The target is a DUF4890 domain-containing protein from Bacteroidales, possibly just one domain of it: MTVLCSLPMSAQKRGQRLSPEEMVNKKVEQLDKVLTLTDSQEKSVRSLYTDFYSKAIKREERKAKLDELNKSIEALLTDEQKKAFTEWNSKKAERASKRKQ

The starting binder is a nanobody of 125 residues: DVQLVESGGGLVQPGGSLRLSCAASGRTSSSNLMGWFRQAPGKEREFVVAILVDRIFYDAVSLEGRFTISRDNAKNTVYLQINSLRPEDTAVYYCASRQGFGFDPSRIREQMDYWGQGTLVTVSS

Co-folded model of the target and the binder:
């Protein structure tokens, strides 16, 4: 049974409501497209996202917890993948900022 | 609240092997960083090896060939296989864990939250 783990309670943009499992699959797929993960990396990243989305996160802690998660993901990556990851995250932050305006 | 208990230390001859175990209990997660440190007599505690999920970090390349870390998530246990033991490997070996996400691979020692009490490995001629 997929646990409908509460995503952050933020009032931020509400798109599709995905189960935690669906969110993990989406995040892993997105990351693989950008980074070309090895099978071992994909399994490790999936484990990190699964753990992350299994817990409720207070609104005030969400950014810090996401930053910590990203650092754990970076620890699994090659130097080349880390550069792509940083660039991808910067573009995501820029697009998110524009949508809030 | 995590408790770590090391076992498997002992007296061994040069060239021998030992397998150390670290049983974790409490609020554990397979996504936590876990690792091994050691402290030889008169020296500071030094990093040996750590594992994040299945990614392994060694203090030095020379250790990579003789030290093997592994994890059994079902038992919440991390192992350290030490092969080709040398007298300079004599030390108290400590298990450690970091809770949560995020760590700097270049500063693993400073970022551990919980420590075991250690298990003594003695390599004698």
């Amino acid at each position: 049974m997929t646990v409908l783990c509460s995503l952050p309670m933020s009032a931020q943009k509400r798109g599709q409501r995905l189960s935690p499992e669906e969110m993990v699959n989406k995040k892993v797929e997105q990351l693989d497209k950008v980074l070309t993960l090895t099978d071992s990396q994909e399994k490790s990243v999936r484990s990190l996202y699964t753990d992350f989305y299994s817990k409720a996160i207070k609104r005030e802690e969400r950014k810090a917890k996401l930053d910590e998660l990203n650092k754990s993901i970076e620890a699994l990556l090659t130097d080349e993948q880390k550069k792509a990851f940083t660039e991808w995250n910067s573009k995501k932050a820029e697009r998110a900022s524009k949508r809030k305006q | 609240d995590v408790q770590l208990v090391e076992s498997g230390g002992g007296l061994v001859q040069p060239g021998g092997s030992l397998r150390l175990s670290c049983a974790a209990s409490g609020r554990t997660s397979s996504s936590n960083l876990m690792g091994w440190f050691r402290q030889a007599p008169g020296k500071e505690r030094e990093f040996v090896v750590a594992i994040l999920v299945d990614r392994i970090f060694y203090d030095a390349v020379s250790l990579e060939g003789r030290f093997t870390i592994s994890r059994d998530n079902a038992k919440n246990t991390v192992y350290l296989q030490i092969n080709s033991l040398r007298p300079e490997d004599t030390a108290v070996y400590y298990c450690a864990s970091r809770q949560g996400f995020g760590f700097d691979p270049s500063r693993i020692r400073e970022q551990m939250d919980y420590w075991g009490q250690g298990t003594l490995v003695t390599v004698s001629s």

The site lay on target helices, with S40, K43, S44, S47, L48, D51 and F52 along one stretch and E68, L69, K71, S72, A75 and L76 along another. The nanobody met it with all three binding loops: CDR1 beside the target's D51, CDR2 across both stretches, and CDR3 against F52, E68 and their neighbours. Numbering is sequential along each chain, with no antibody scheme applied.

Every structure and outcome here came from computer prediction, and none from a laboratory measurement. Each step mutated the best nanobody so far, called the parent, and was judged against it.

The first step combined D54G and R55G in CDR2. The binder's D54 had only grazed the target's S40 and S44, while R55 rested against the target's L76. Predicted affinity for the target worsened sharply. The variant had no reliable placement, so there were no new contacts to read. Two adjacent glycines remove both side chains and free the backbone, which may have loosened the loop as well as costing the L76 contact.

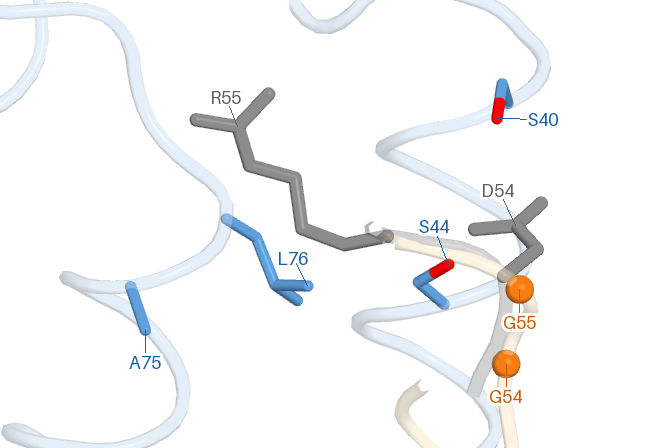
D54G and R55G laid onto the parent's pose near target S40, S44, A75 and L76, with old side chains gray, new ones orange and target residues blue. Only one of the repeated predictions is pictured each time, with dashes for its possible hydrogen bonds; the text counts only contacts that most of the models share.

The next step paired V53Y with D54T. The binder's V53 sat against the target's S44, S47 and L48, and D54 still made its glancing contact. The pair was expected to weaken the complex greatly, and no convincing pose emerged. Tyrosine may have been too large for a spot where valine lay close to the helix, although the loss of the aspartate could also have been responsible.

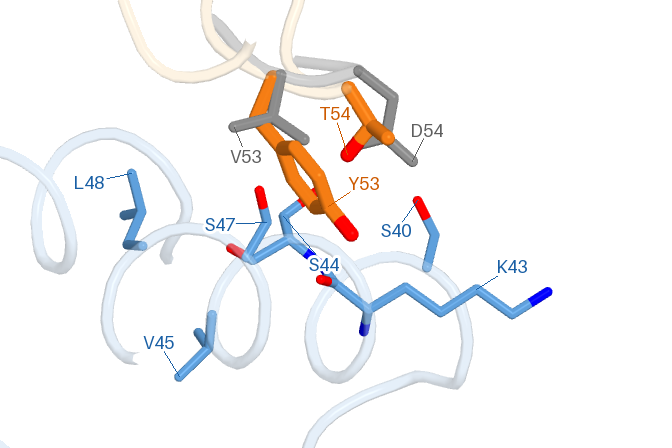
V53Y and D54T laid onto the parent's pose near target K43, S44, S47 and L48.

In CDR3 came F101Y and F103L. The binder's F101 was nestled among the target's L48, D51, F52, E68, L69 and S72, and F103 leaned on A75. With both introduced, the prediction showed tighter binding, and this variant became the parent. Y101 hydrogen-bonded to D51 and the backbone of F52 while keeping against F52, E68 and L69. L103 made a backbone hydrogen bond to S72.

Elsewhere, the binder's S31 gained hydrogen bonds to the target's S47, D54 gained a backbone hydrogen bond to S44, and V53 lost touch with L48. Changes so far from the mutations suggested that the nanobody had settled a little differently, but this step alone could not say which mutation helped.

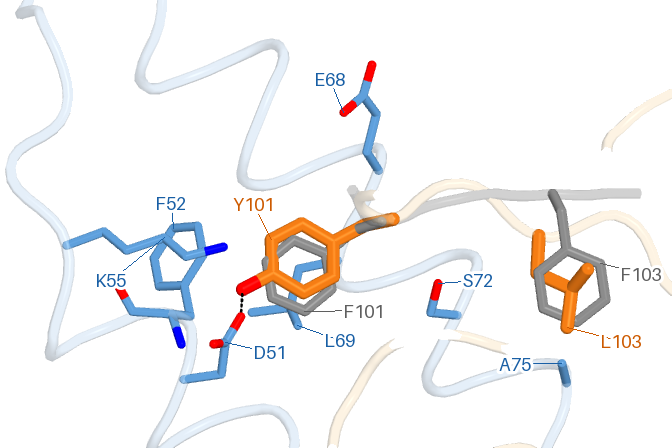
F101Y and F103L beside target D51, F52, E68, L69, S72 and A75.

D54M and Y101Q followed. In the new parent, D54 lay against the target's K43 and formed a salt bridge with it, besides its bond to S44, while Y101 held the contacts just described. The expectation was that these mutations weakened binding severely, and the model could not settle on a complex. Methionine cannot pair with a lysine's charge, and glutamine lacks a ring's broad packing face. Either loss might have been enough.

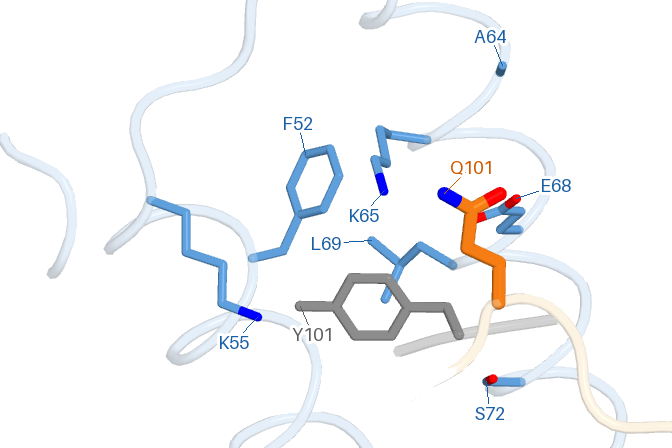
Y101Q laid onto the parent's pose near target F52, E68, L69 and S72.

L52T was tried alone, changing the CDR2 leucine that packed against the target's L76. Once it was made, predicted recognition of the target deteriorated steeply, with no dependable pose remaining. Leucine against leucine is a typical hydrophobic contact, and the shorter, more polar threonine probably could not sustain it.

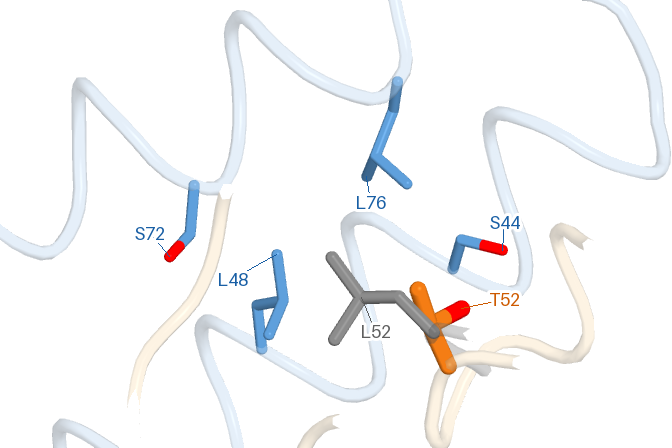
L52T laid onto the parent's pose near target L48, S72 and L76.

The next step joined L52H to G102L. The binder's L52 touched the target's L76, and G102 used its backbone to hydrogen-bond with S72 and with the backbone of E68. Computed affinity fell heavily, and the variant found no credible position. Histidine brought polarity to a greasy contact. Backbone bonds also require a close approach, which a leucine in place of glycine could have obstructed. The two effects could not be separated.

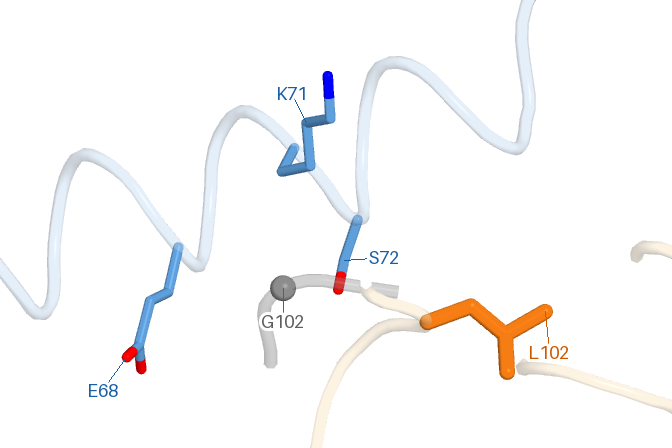
G102L laid onto the parent's pose near target E68, K71 and S72.

L103I changed the CDR3 residue whose backbone bonded to the target's S72. This mutation was expected to weaken the complex, and the parent was kept. I103 only brushed K71 and S72, and the hydrogen bond was gone. Isoleucine has the same atoms as leucine but branches right beside the backbone, which plausibly pushed the loop out of its bonding position.

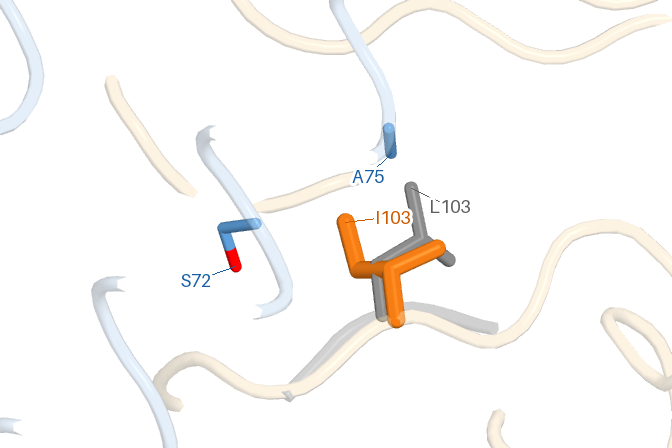
L103I beside target S72 and A75.

S31N and Y101F came together. In CDR1, S31 hydrogen-bonded to both the side chain and the backbone of the target's S47 and rested on D51, while Y101 bonded to D51 and F52. With the two introduced, modelled binding became far looser, and no contacts could be trusted. Asparagine may have been too long to reproduce serine's close bonds, and phenylalanine gave up the tyrosine hydroxyl, so both were suspects at this point.

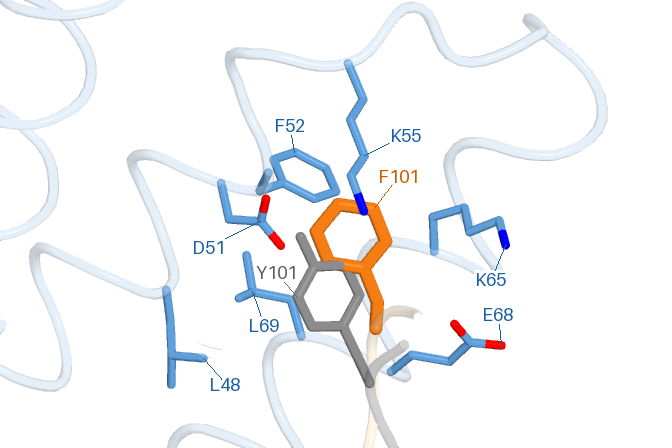
Y101F beside target L48, D51, F52, E68 and L69.

L52I returned to the binder's contact with the target's L76. The model's estimate was that it weakened binding drastically, leaving no well-defined complex. Isoleucine is about as large and hydrophobic as leucine, so greasiness alone was evidently insufficient. Both threonine and isoleucine branch next to the backbone, and their shared result suggested that this position depended on leucine's shape.

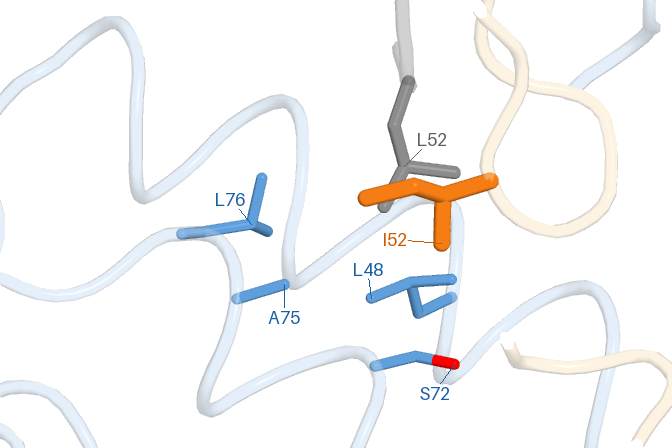
L52I beside target L48, S72, A75 and L76.

L52M was then combined with Y101L, altering both the residue against the target's L76 and the ring against F52, E68 and L69. With these made, recognition was predicted to deteriorate greatly, and the nanobody had no assured pose. Both replacements were hydrophobic, but methionine is more flexible than leucine, and leucine covers less surface than an aromatic ring. A poorer fit at either position could explain the result.

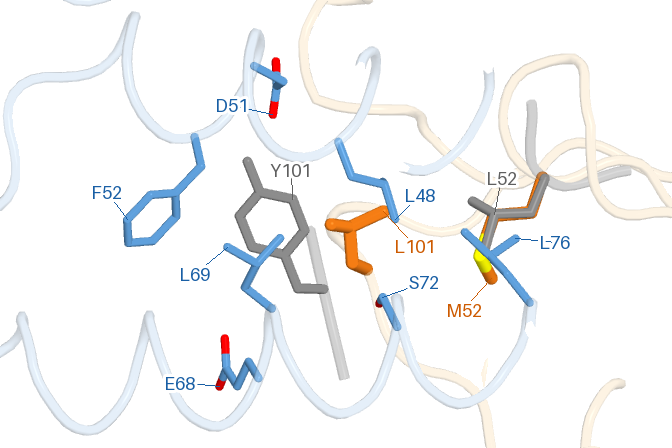
L52M and Y101L laid onto the parent's pose near target L48, F52, E68, L69 and L76.

V53I and F57I were both in CDR2, where V53 touched the target's S44 and S47 and F57 lay on A75. Predicted affinity worsened by a wide margin, without a believable binding arrangement. The extra carbon at 53 may have crowded the helix, or isoleucine at 57 may have failed to cover the small alanine as the flat ring had.

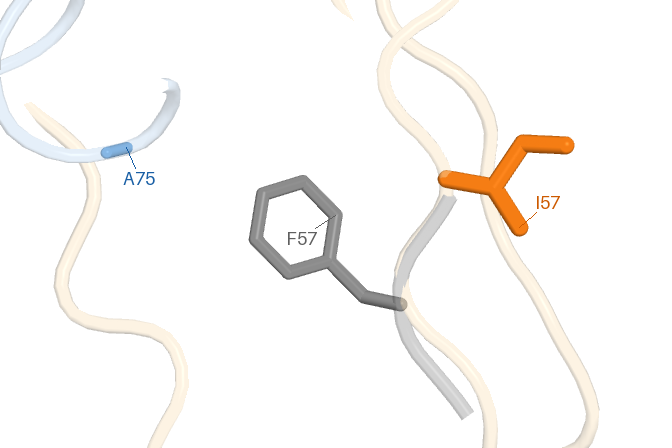
F57I laid onto the parent's pose near target A75.

Y101F was next made by itself, removing the hydroxyl from the tyrosine that bonded to the target's D51 and F52 and packed on F52, E68 and L69. It was expected to strengthen the complex, and the variant became the parent. F101 again touched L48, D51, F52, E68, L69 and S72. Wider packing apparently outweighed the lost hydrogen bonds, perhaps because burying a hydroxyl means stripping away its water.

This step also clarified two earlier ones. The new parent differed from the start only by F103L, so that mutation accounted for the earlier gain. Likewise, the poor result of S31N with Y101F now pointed to S31N.

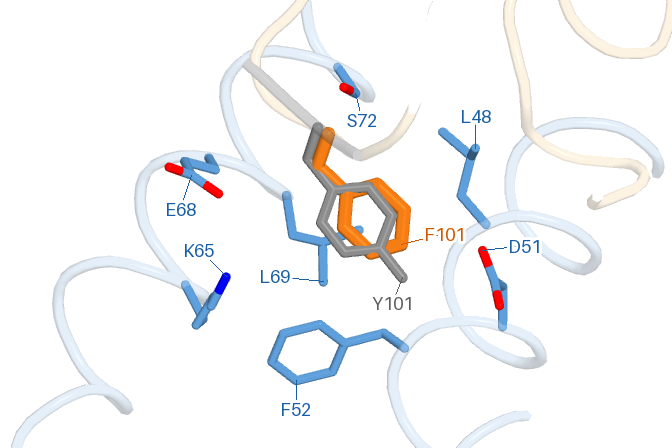
Y101F beside target L48, D51, F52, E68, L69 and S72.

Y58N changed a CDR2 tyrosine that had no lasting contact with the target. With it introduced, predicted binding held about steady, and the parent stayed. N58 made no lasting contact either, so the position seemed to matter little to the interface, despite adjoining F57.

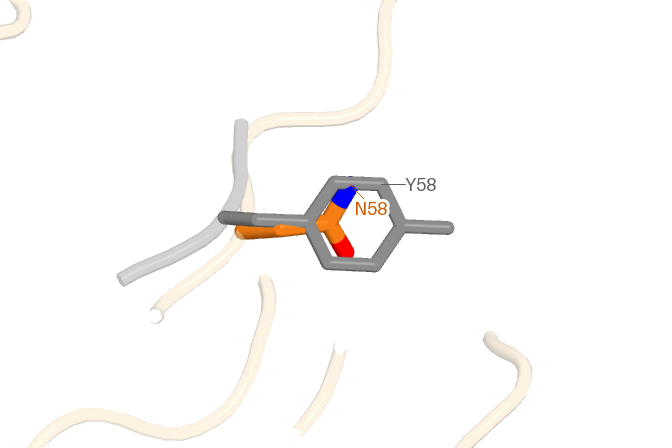
Y58N, with no target residue close enough to be drawn.

R98K altered a CDR3 arginine that likewise made no regular contact with the target. The prediction was that it strengthened binding, and it was carried into the parent. K98 stayed off the target too, but the binder's L103 now packed on the target's A75. Lysine keeps the positive charge with a smaller tip and may have let the loop shift, though the contacts did not establish a cause.

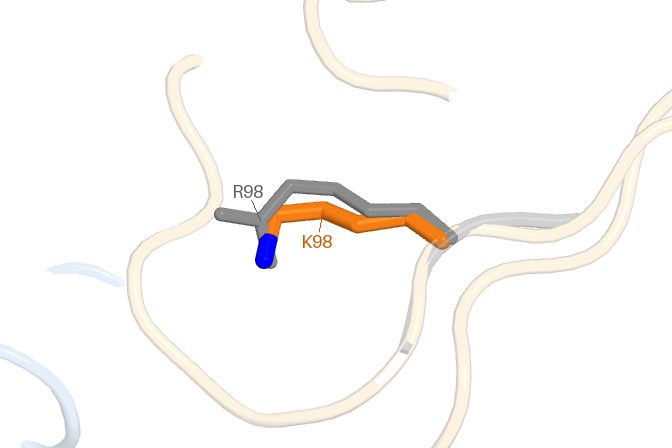
R98K, with no target residue close enough to be drawn.

S31R and G102S replaced the serine that bonded to the target's S47 and the glycine that bonded to E68 and S72. When both were made, computed recognition deteriorated badly, and no pose was convincing. Each put a larger residue where the binder approached a helix closely. Crowding would fit the earlier variants containing S31N and G102L, but neither mutation here was tested alone.

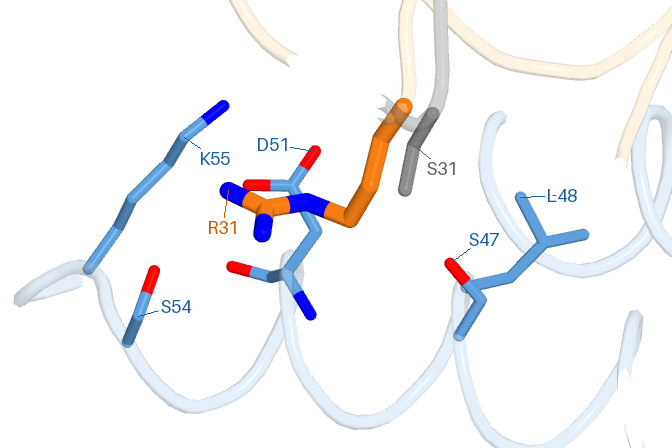
S31R laid onto the parent's pose near target S47, L48 and D51.

L33A shortened a CDR1 leucine with no consistent contact with the target. Predicted affinity dropped sharply, and the complex could no longer be placed reliably. No lost target contact explained this. The leucine may have supported the binding loops from within the nanobody.

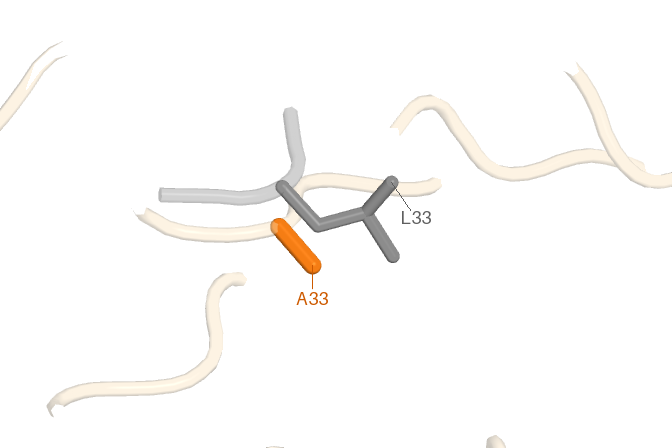
L33A, with no target residue close enough to be drawn.

The best design overall was the parent carrying R98K and F103L, with position 101 back at its original phenylalanine. It was predicted to bind far better than the start, through a confidently modelled interface: DVQLVESGGGLVQPGGSLRLSCAASGRTSSSNLMGWFRQAPGKEREFVVAILVDRIFYDAVSLEGRFTISRDNAKNTVYLQINSLRPEDTAVYYCASKQGFGLDPSRIREQMDYWGQGTLVTVSS

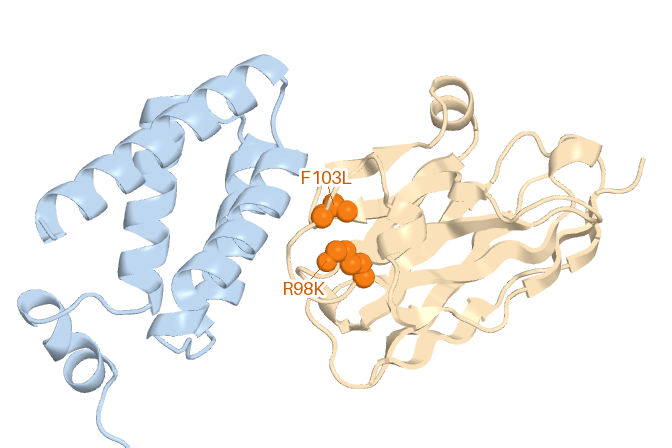
The whole final complex, with the target pale blue, the binder pale orange and the side chains at 98 and 103 as orange spheres.

Taken together, the predictions favor a binder that fits these helices closely. In CDR3, they favor phenylalanine at 101, packed among the target's L48, D51, F52, E68, L69 and S72, with tyrosine a weaker alternative. Beside it, glycine at 102 and leucine at 103 supply backbone hydrogen bonds to the helix carrying E68 and S72. The binder's D104 and P105 add contacts with K71 and A75, and lysine is preferred to arginine at 98.

In CDR2, the clearest preference is for leucine at 52, against the target's L76. The favored design also keeps a small V53 against S44 and S47, an acidic D54 paired with K43, R55 on L76 and an aromatic F57 on A75, although those four were only ever changed in pairs. In CDR1, small serines at 29 and 31 hydrogen-bond to the target's D51 and S47, respectively.

The predictions argue against branching next to the backbone at 52 or 103 and against trimming L33 to alanine, even though it lies off the interface. More tentatively, they discourage larger residues at 31, 53 or 102 and giving up the ring at 101.